# Designing an antibody Fv against a 2Fe-2S cluster binding protein

How can an antibody hold a surface that offers bare backbone in one place and crowded charges in another? The target, a 2Fe-2S iron-sulfur cluster binding domain-containing protein from Pseudomonadota, presents a loop rich in glycine and cysteine, with few large side chains to grip. Around it lie acidic helices and loops bearing arginines, whose charges need partners wherever a binder displaces water.

Target sequence: MPTLTFMLADGRRYQVTERVGRSVMDAALDHGVPGILGQCGGGCTCCTCHCYVDKRWADSFGQPHPDETEMLEYAFEPRTGSRLACQLRLTAVHEGLVIEVPARQA

Starting Fv: VH: QVQLQQSGAELVRAGSSVKMSCKASGYSLKPVIYNWVKQRPGQGLEWIGYIFDKSGRASYNEKFKGKTTLTVDRSSSTAYMQLRSLTSEDAAVYFCARDLFGIPPNGNIWSISWGQGTTLTVSS VL: DIQMTQTTSSLSASLGDRVTISCRASQDVSRGVNWYQQKPDGTVKLLIYYRNKLHSGVPSRFSGSGSGTDYSLTISNLEHEDIATYFCQQTYEPPYTFGGGTKLEIK

The prefixes H: and L: mark the binder's heavy and light chains, and residues without a prefix belong to the target. Numbering runs sequentially along each chain and follows no antibody scheme. All structures and effects on binding are computed, and none has been tested by experiment. Each mutant is built on and compared with the current lead, initially the starting Fv.

1. What does L:T91V do in CDR-L3, where the threonine's backbone forms a hydrogen bond with that of G43? The replacement is predicted to be neutral and is not kept. Valine preserves the bond and adds contact with G41, probably fitting because it has threonine's shape and the bond needs no side-chain hydroxyl.

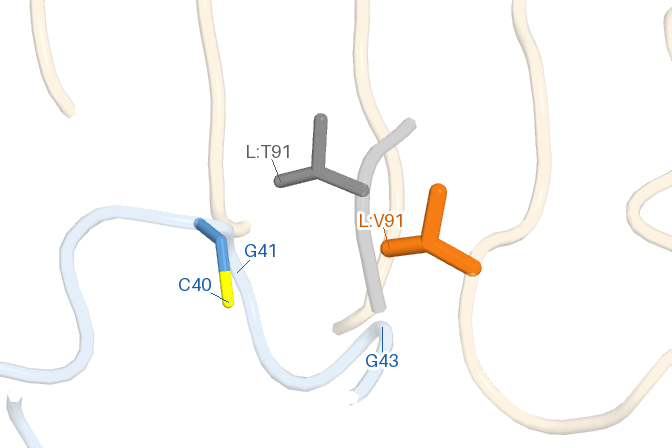
L:T91V beside C40, G41 and G43, with the old side chain in gray, the new one in orange and target residues in blue. Throughout, dashed lines are the polar contacts of just the one model drawn; the discussion ignores those that don't recur across predictions.

2. How does H:F52L + L:R31K fare, given that the CDR-H2 phenylalanine lies against D67, E70 and M71 and the CDR-L1 arginine only grazes L29? It ranks far lower. The model cannot place this binder reliably, so there are no new contacts to interpret, and this mutant alone cannot show which replacement is responsible.

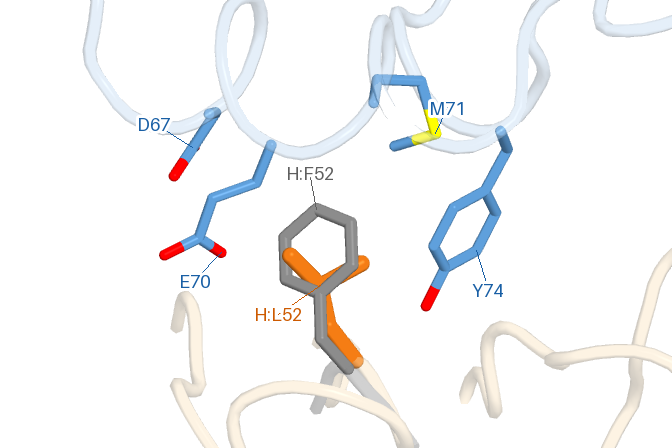
H:F52L with target residues D67, E70, M71 and Y74.

3. What follows from H:F52R + H:W110Y, which changes the same phenylalanine and a CDR-H3 tryptophan resting on Q39? Predicted affinity is about the same, and the current lead stays. H:R52 forms salt bridges with D67 and E70 and a hydrogen bond to the C44 backbone, while H:Y110 touches Q39 and C40. Nearby, H:R57 loses its salt bridge to E70 and its packing against D67, so gains and losses may cancel.

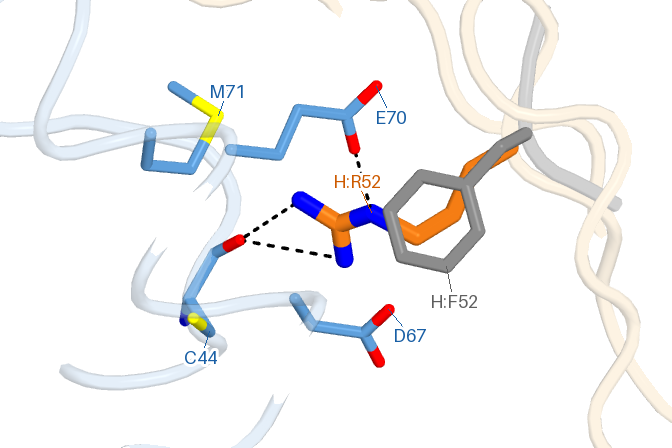
H:F52R near C44, D67, E70 and M71, with the old binder laid onto the new pose.

4. What does H:F52L do alone, replacing the ring that covers D67, E70 and M71? Predicted binding is far weaker, and no dependable pose emerges. This replacement is therefore enough to account for the result of mutant 2. Leucine is still hydrophobic, but its shorter, branched side chain may fail to span the helix surface as the flat ring does.

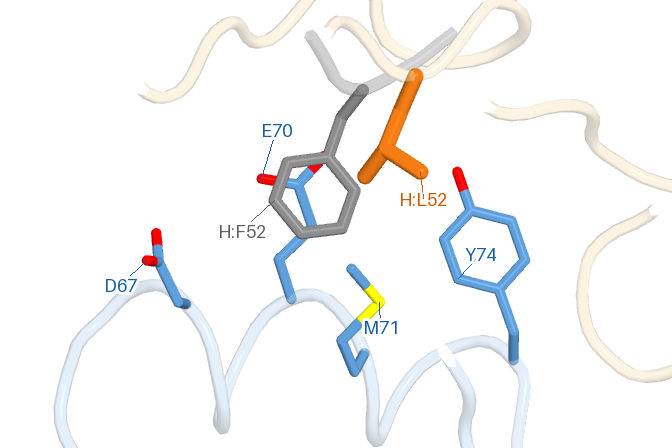
The single replacement H:F52L beside D67, E70, M71 and Y74.

5. In CDR-H2, H:Y50 lies against T45 and D67 and hydrogen-bonds to the latter, so what is the effect of H:Y50N? The mutant ranks lower. Asparagine hardly reaches D67, and both L:T91 and L:Y96 lose their hydrogen bonds to G43, although CDR-H3 gains contacts with T45 and the target's C-terminus. A short side chain here seems to let the interface settle less favorably.

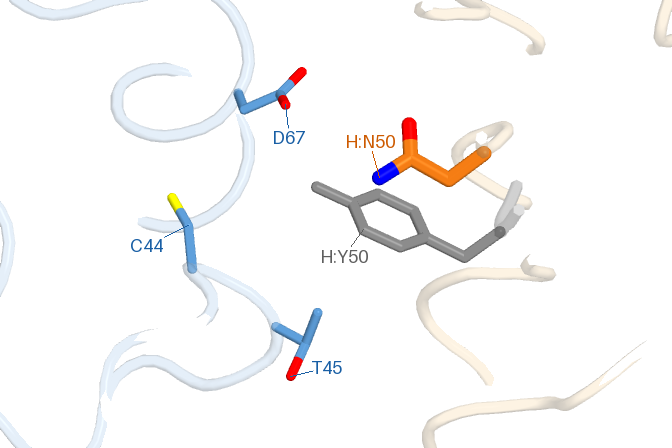
H:Y50N with C44, T45 and D67.

6. What happens when H:K54I removes the CDR-H2 lysine that forms a salt bridge with E73? The replacement is predicted to be strongly deleterious, leaving the binder's placement uncertain. A branched hydrocarbon may suit this polar spot poorly or disturb the loop, but no contacts are available to check either idea.

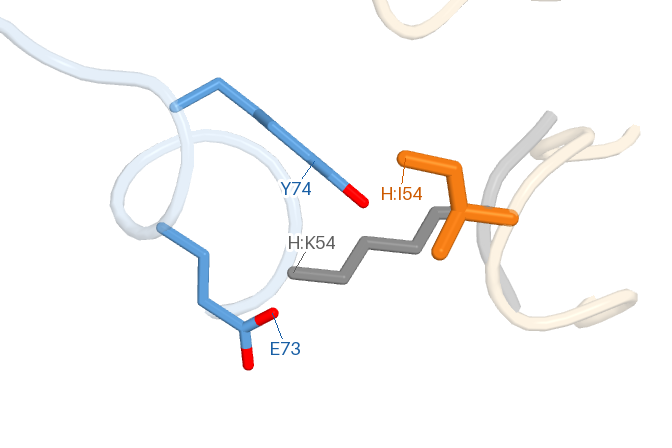
H:K54I near E73 and Y74.

7. How does CDR-H2 respond to H:F52I + H:S59A, which replaces the ring over D67, E70 and M71 and a serine hydrogen-bonded to D67? Predicted affinity is much lower, with no trustworthy model of the complex. Isoleucine may share leucine's difficulty at H:52, though its effect cannot be separated from the loss of the serine hydroxyl.

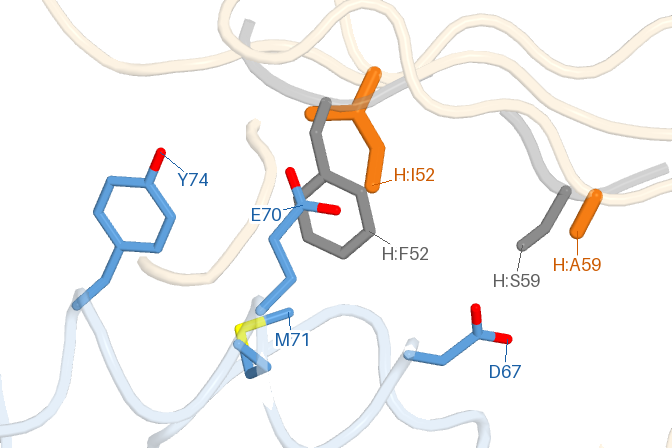
H:F52I + H:S59A with D67, E70, M71 and Y74.

8. Does H:P31L matter in CDR-H1, where the proline just brushes Y74? The ranking is essentially unchanged, and proline stays. Leucine is similarly peripheral, while H:K30 gains a hydrogen bond to the Y74 backbone and L:K53 meets L29. The salt bridge from H:K54 to E73 disappears, suggesting that its loss alone does not explain mutant 6.

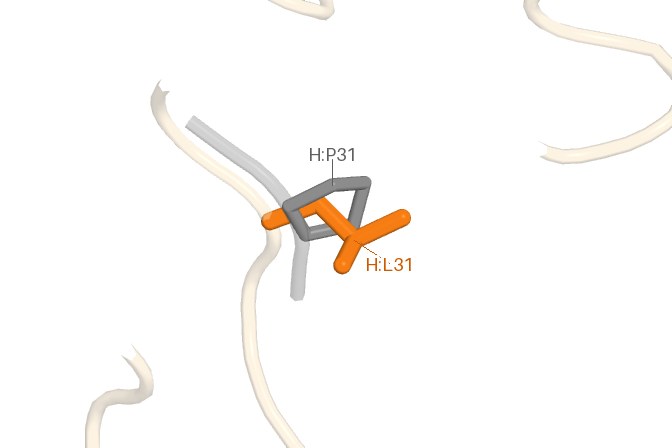
H:P31L, with no target residue close enough to be drawn.

9. What comes of H:S59L + L:T91N, at the serine bonded to D67 and the threonine whose backbone pairs with G43? The pair ranks far below the current lead and yields no reliable binding arrangement. Leucine could crowd D67 while offering it no hydrogen bond, or asparagine could unsettle CDR-L3, but neither is tested alone.

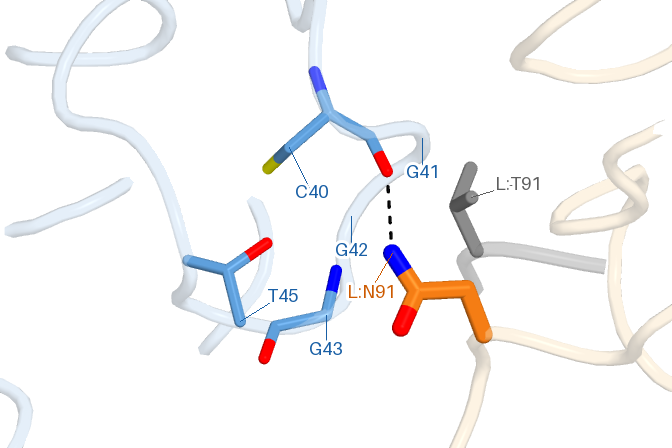
L:T91N beside C40, G41, G42, G43 and T45.

10. What is the effect of H:D99T on a CDR-H3 aspartate that makes only marginal contact with T45? Predicted binding is about as strong as before, and the replacement is not adopted. Threonine also stays at the fringe of T45, so the negative charge appears to matter little in this setting.

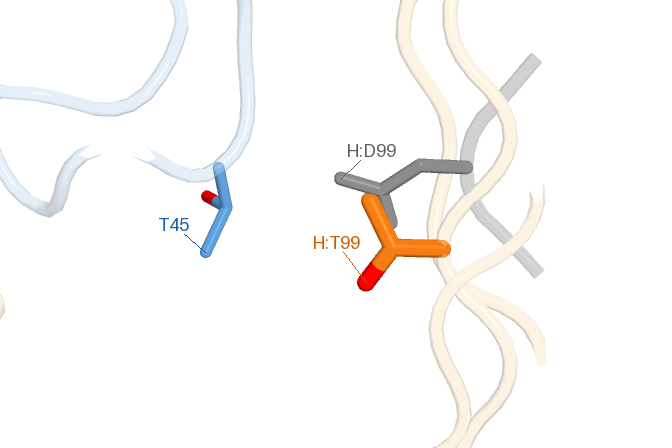
H:D99T next to T45.

11. How does L:P94M fare at a CDR-L3 position with no lasting contact with the target? It is predicted to be neutral, leaving the current lead in place. Methionine just reaches D67, and H:F101 gains contact with Y74. These additions are probably too peripheral to make a difference.

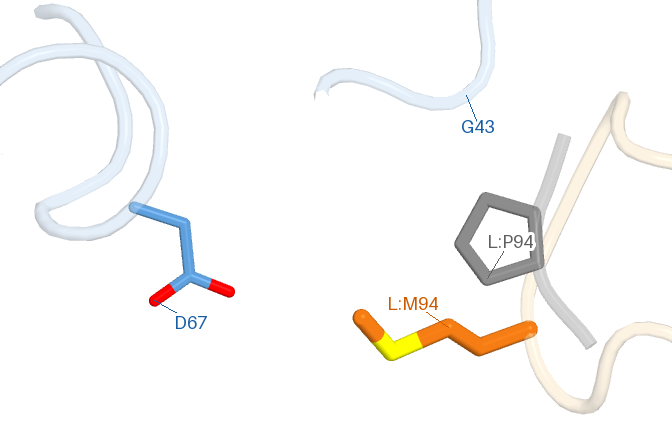
L:P94M with G43 and D67.

12. What if H:Y50D puts an acid in place of the tyrosine that contacts T45 and hydrogen-bonds to D67? Predicted affinity is far lower, and the pose is unresolved. Aspartate is about the size of the asparagine in mutant 5, so the larger penalty plausibly reflects repulsion from D67 on top of lost reach.

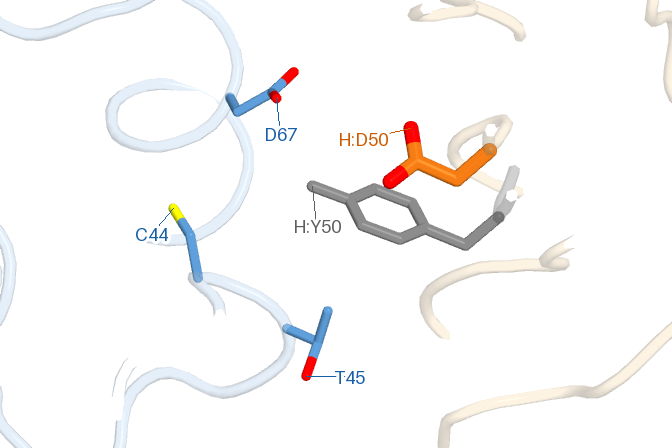
H:Y50D beside C44, T45 and D67.

13. Both H:Y50 and H:S59 hydrogen-bond to D67, so what does H:Y50N + H:S59A do? The combination is predicted to be strongly deleterious, and the model finds no convincing placement. The drop exceeds that of H:Y50N alone, which suggests that the serine hydroxyl matters, at least once the tyrosine is shortened to asparagine.

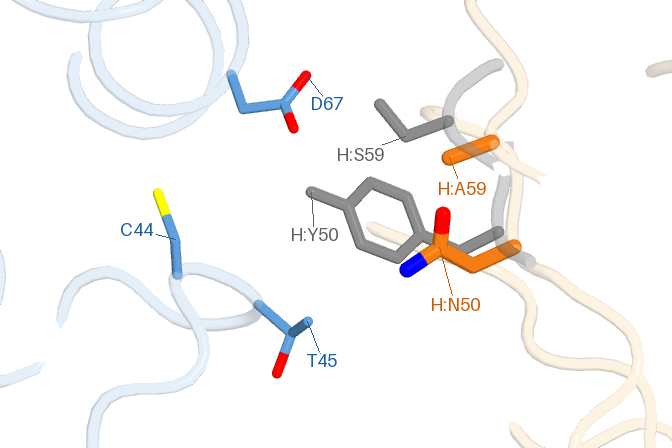
H:Y50N + H:S59A with C44, T45 and D67.

14. What if H:Y50R puts a base in place of that same tyrosine against T45 and D67? This mutant ranks higher and becomes the current lead. Arginine forms a salt bridge with D67 and a hydrogen bond to the G43 backbone. In CDR-H3, H:D99 settles against T45 and H:N108 bonds to Q39 and A106, while the links from H:K54 to E73, L:Y49 to Q39 and L:T91 to G43 are lost. Taken with asparagine and aspartate, the result suggests that H:50 favors a long hydrogen-bond donor, preferably a positive one.

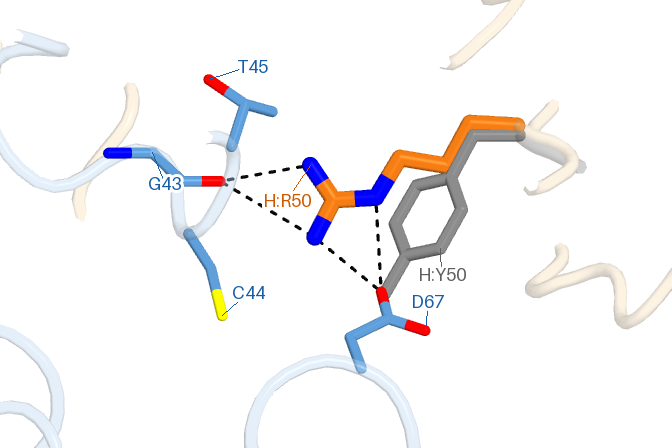
H:Y50R near G43, C44, T45 and D67, with the old binder laid onto the new pose.

15. How does L:Y49H + L:Y92R fare, replacing a framework tyrosine now against C40 and a CDR-L3 tyrosine hydrogen-bonded to R89 and the G21 backbone? Predicted binding is stronger, and both replacements are carried forward. L:H49 hydrogen-bonds to the Q39 backbone. L:R92 keeps the G21 bond, lies along R89 and bonds to it through its own backbone, while L:D28 and L:S30 lose some contacts with R22, S23 and D26. The backbone bonds may outweigh the cost of bringing like charges together, but neither replacement can be credited separately.

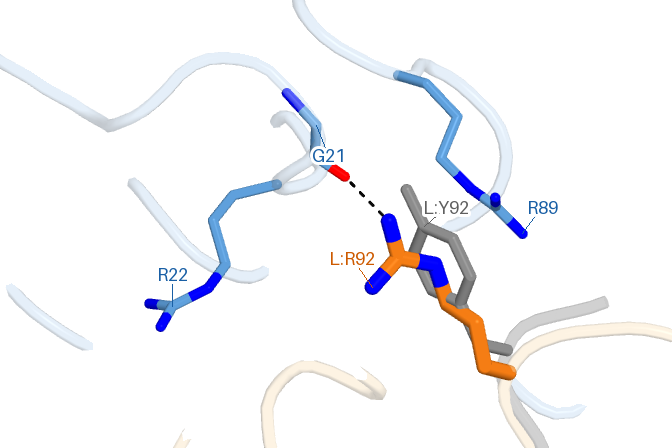
L:Y92R with G21, R22 and R89.

16. Does H:I33L, which moves a branch in the CDR-H1 side chain resting on T45, make a difference? Predicted affinity is lower, so isoleucine stays. Leucine still touches T45 and H:V32 gains contact with M71, but H:P31 leaves Y74, H:S59 loses its bond to D67, and L:R92 loses its backbone bond to R89. Isoleucine's shape may help seat the wider interface.

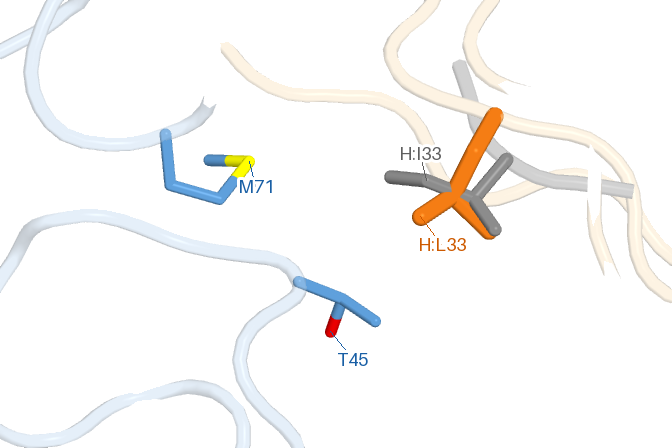
H:I33L beside T45 and M71.

17. What does H:F52R do by itself in the current lead, where the phenylalanine still covers D67, E70 and M71? It is predicted to be beneficial and is kept. Arginine forms salt bridges with D67 and E70 and reaches the C44 backbone. H:K30, H:P31 and H:K54 gain contacts with Y74 or E70, while H:R50 gives up its salt bridge to D67, H:S55 a bond to E70 and H:R57 a bond to P66. A long side chain with a flat, charged tip probably covers this acidic patch as leucine and isoleucine cannot. The neutral result of mutant 3 could reflect either H:W110Y or the earlier background.

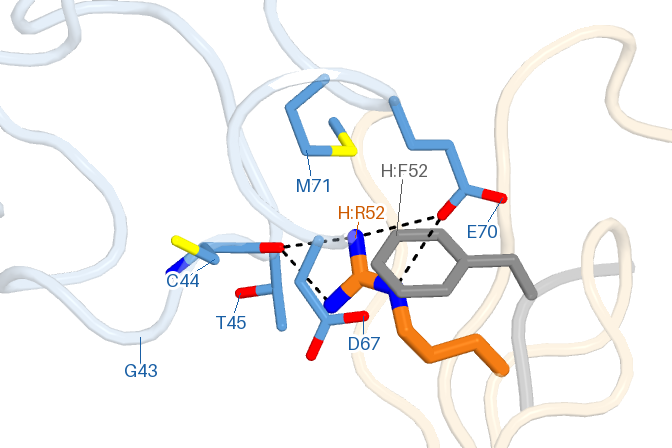
H:F52R among G43, C44, T45, D67, E70 and M71.

18. What does H:K30I change in CDR-H1, where the lysine leans on Y74? The mutant ranks about level with the current lead and is not retained. Isoleucine makes the same contact, which suggests that it depends on nonpolar surface more than on charge.

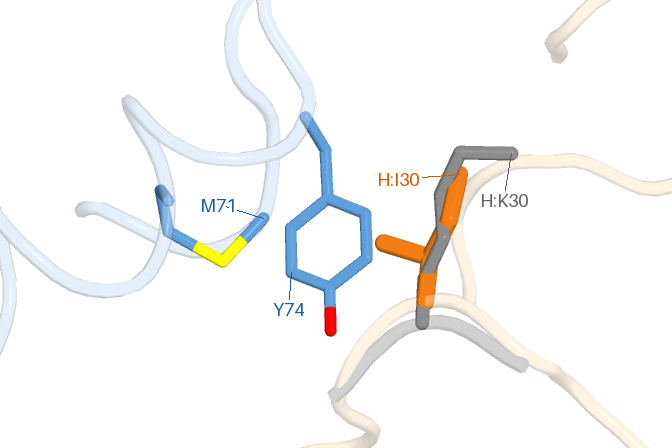
H:K30I near M71 and Y74.

The best design overall is mutant 17, which carries H:Y50R + H:F52R + L:Y49H + L:Y92R. It ranks far higher than the starting Fv, and its interface is modeled with confidence.

Final Fv: VH: QVQLQQSGAELVRAGSSVKMSCKASGYSLKPVIYNWVKQRPGQGLEWIGRIRDKSGRASYNEKFKGKTTLTVDRSSSTAYMQLRSLTSEDAAVYFCARDLFGIPPNGNIWSISWGQGTTLTVSS VL: DIQMTQTTSSLSASLGDRVTISCRASQDVSRGVNWYQQKPDGTVKLLIHYRNKLHSGVPSRFSGSGSGTDYSLTISNLEHEDIATYFCQQTREPPYTFGGGTKLEIK

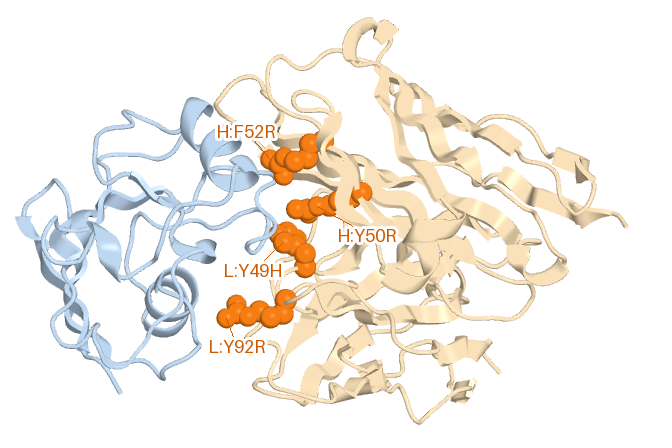
The whole final complex, with the target in pale blue, the binder in pale orange and side chains that differ from the start as orange spheres.

The predictions favor a binder that brings long, positive hydrogen-bond donors to the place where the target's acidic helix meets its cysteine-rich loop. Arginine is the preferred residue among those tried at both H:50 and H:52. In the final model these arginines bond to the backbone of G43 and C44, respectively, while H:R52 pairs with D67 and E70 and H:R57 also engages D67. On the light chain, histidine at L:49 and arginine at L:92 are favored as a pair, and they too bond to target backbone, at Q39 and G21.

Around these positions, the predictions favor isoleucine at H:33 against T45 and lysine over isoleucine at H:54. The modeled interface also uses the aromatic H:F101, H:W110 and L:Y50 to cover the central loop, and light-chain charges to pair with R22, D26, D30 and R89, although their individual contributions are not isolated. The single replacements tried at H:30, H:31, H:99, L:91 and L:94 make little difference. The predictions argue against short or acidic side chains at H:50, branched aliphatic ones at H:52 or H:54, and leucine at H:33. They also suggest caution with H:S59, since every combination that replaces it ranks far lower.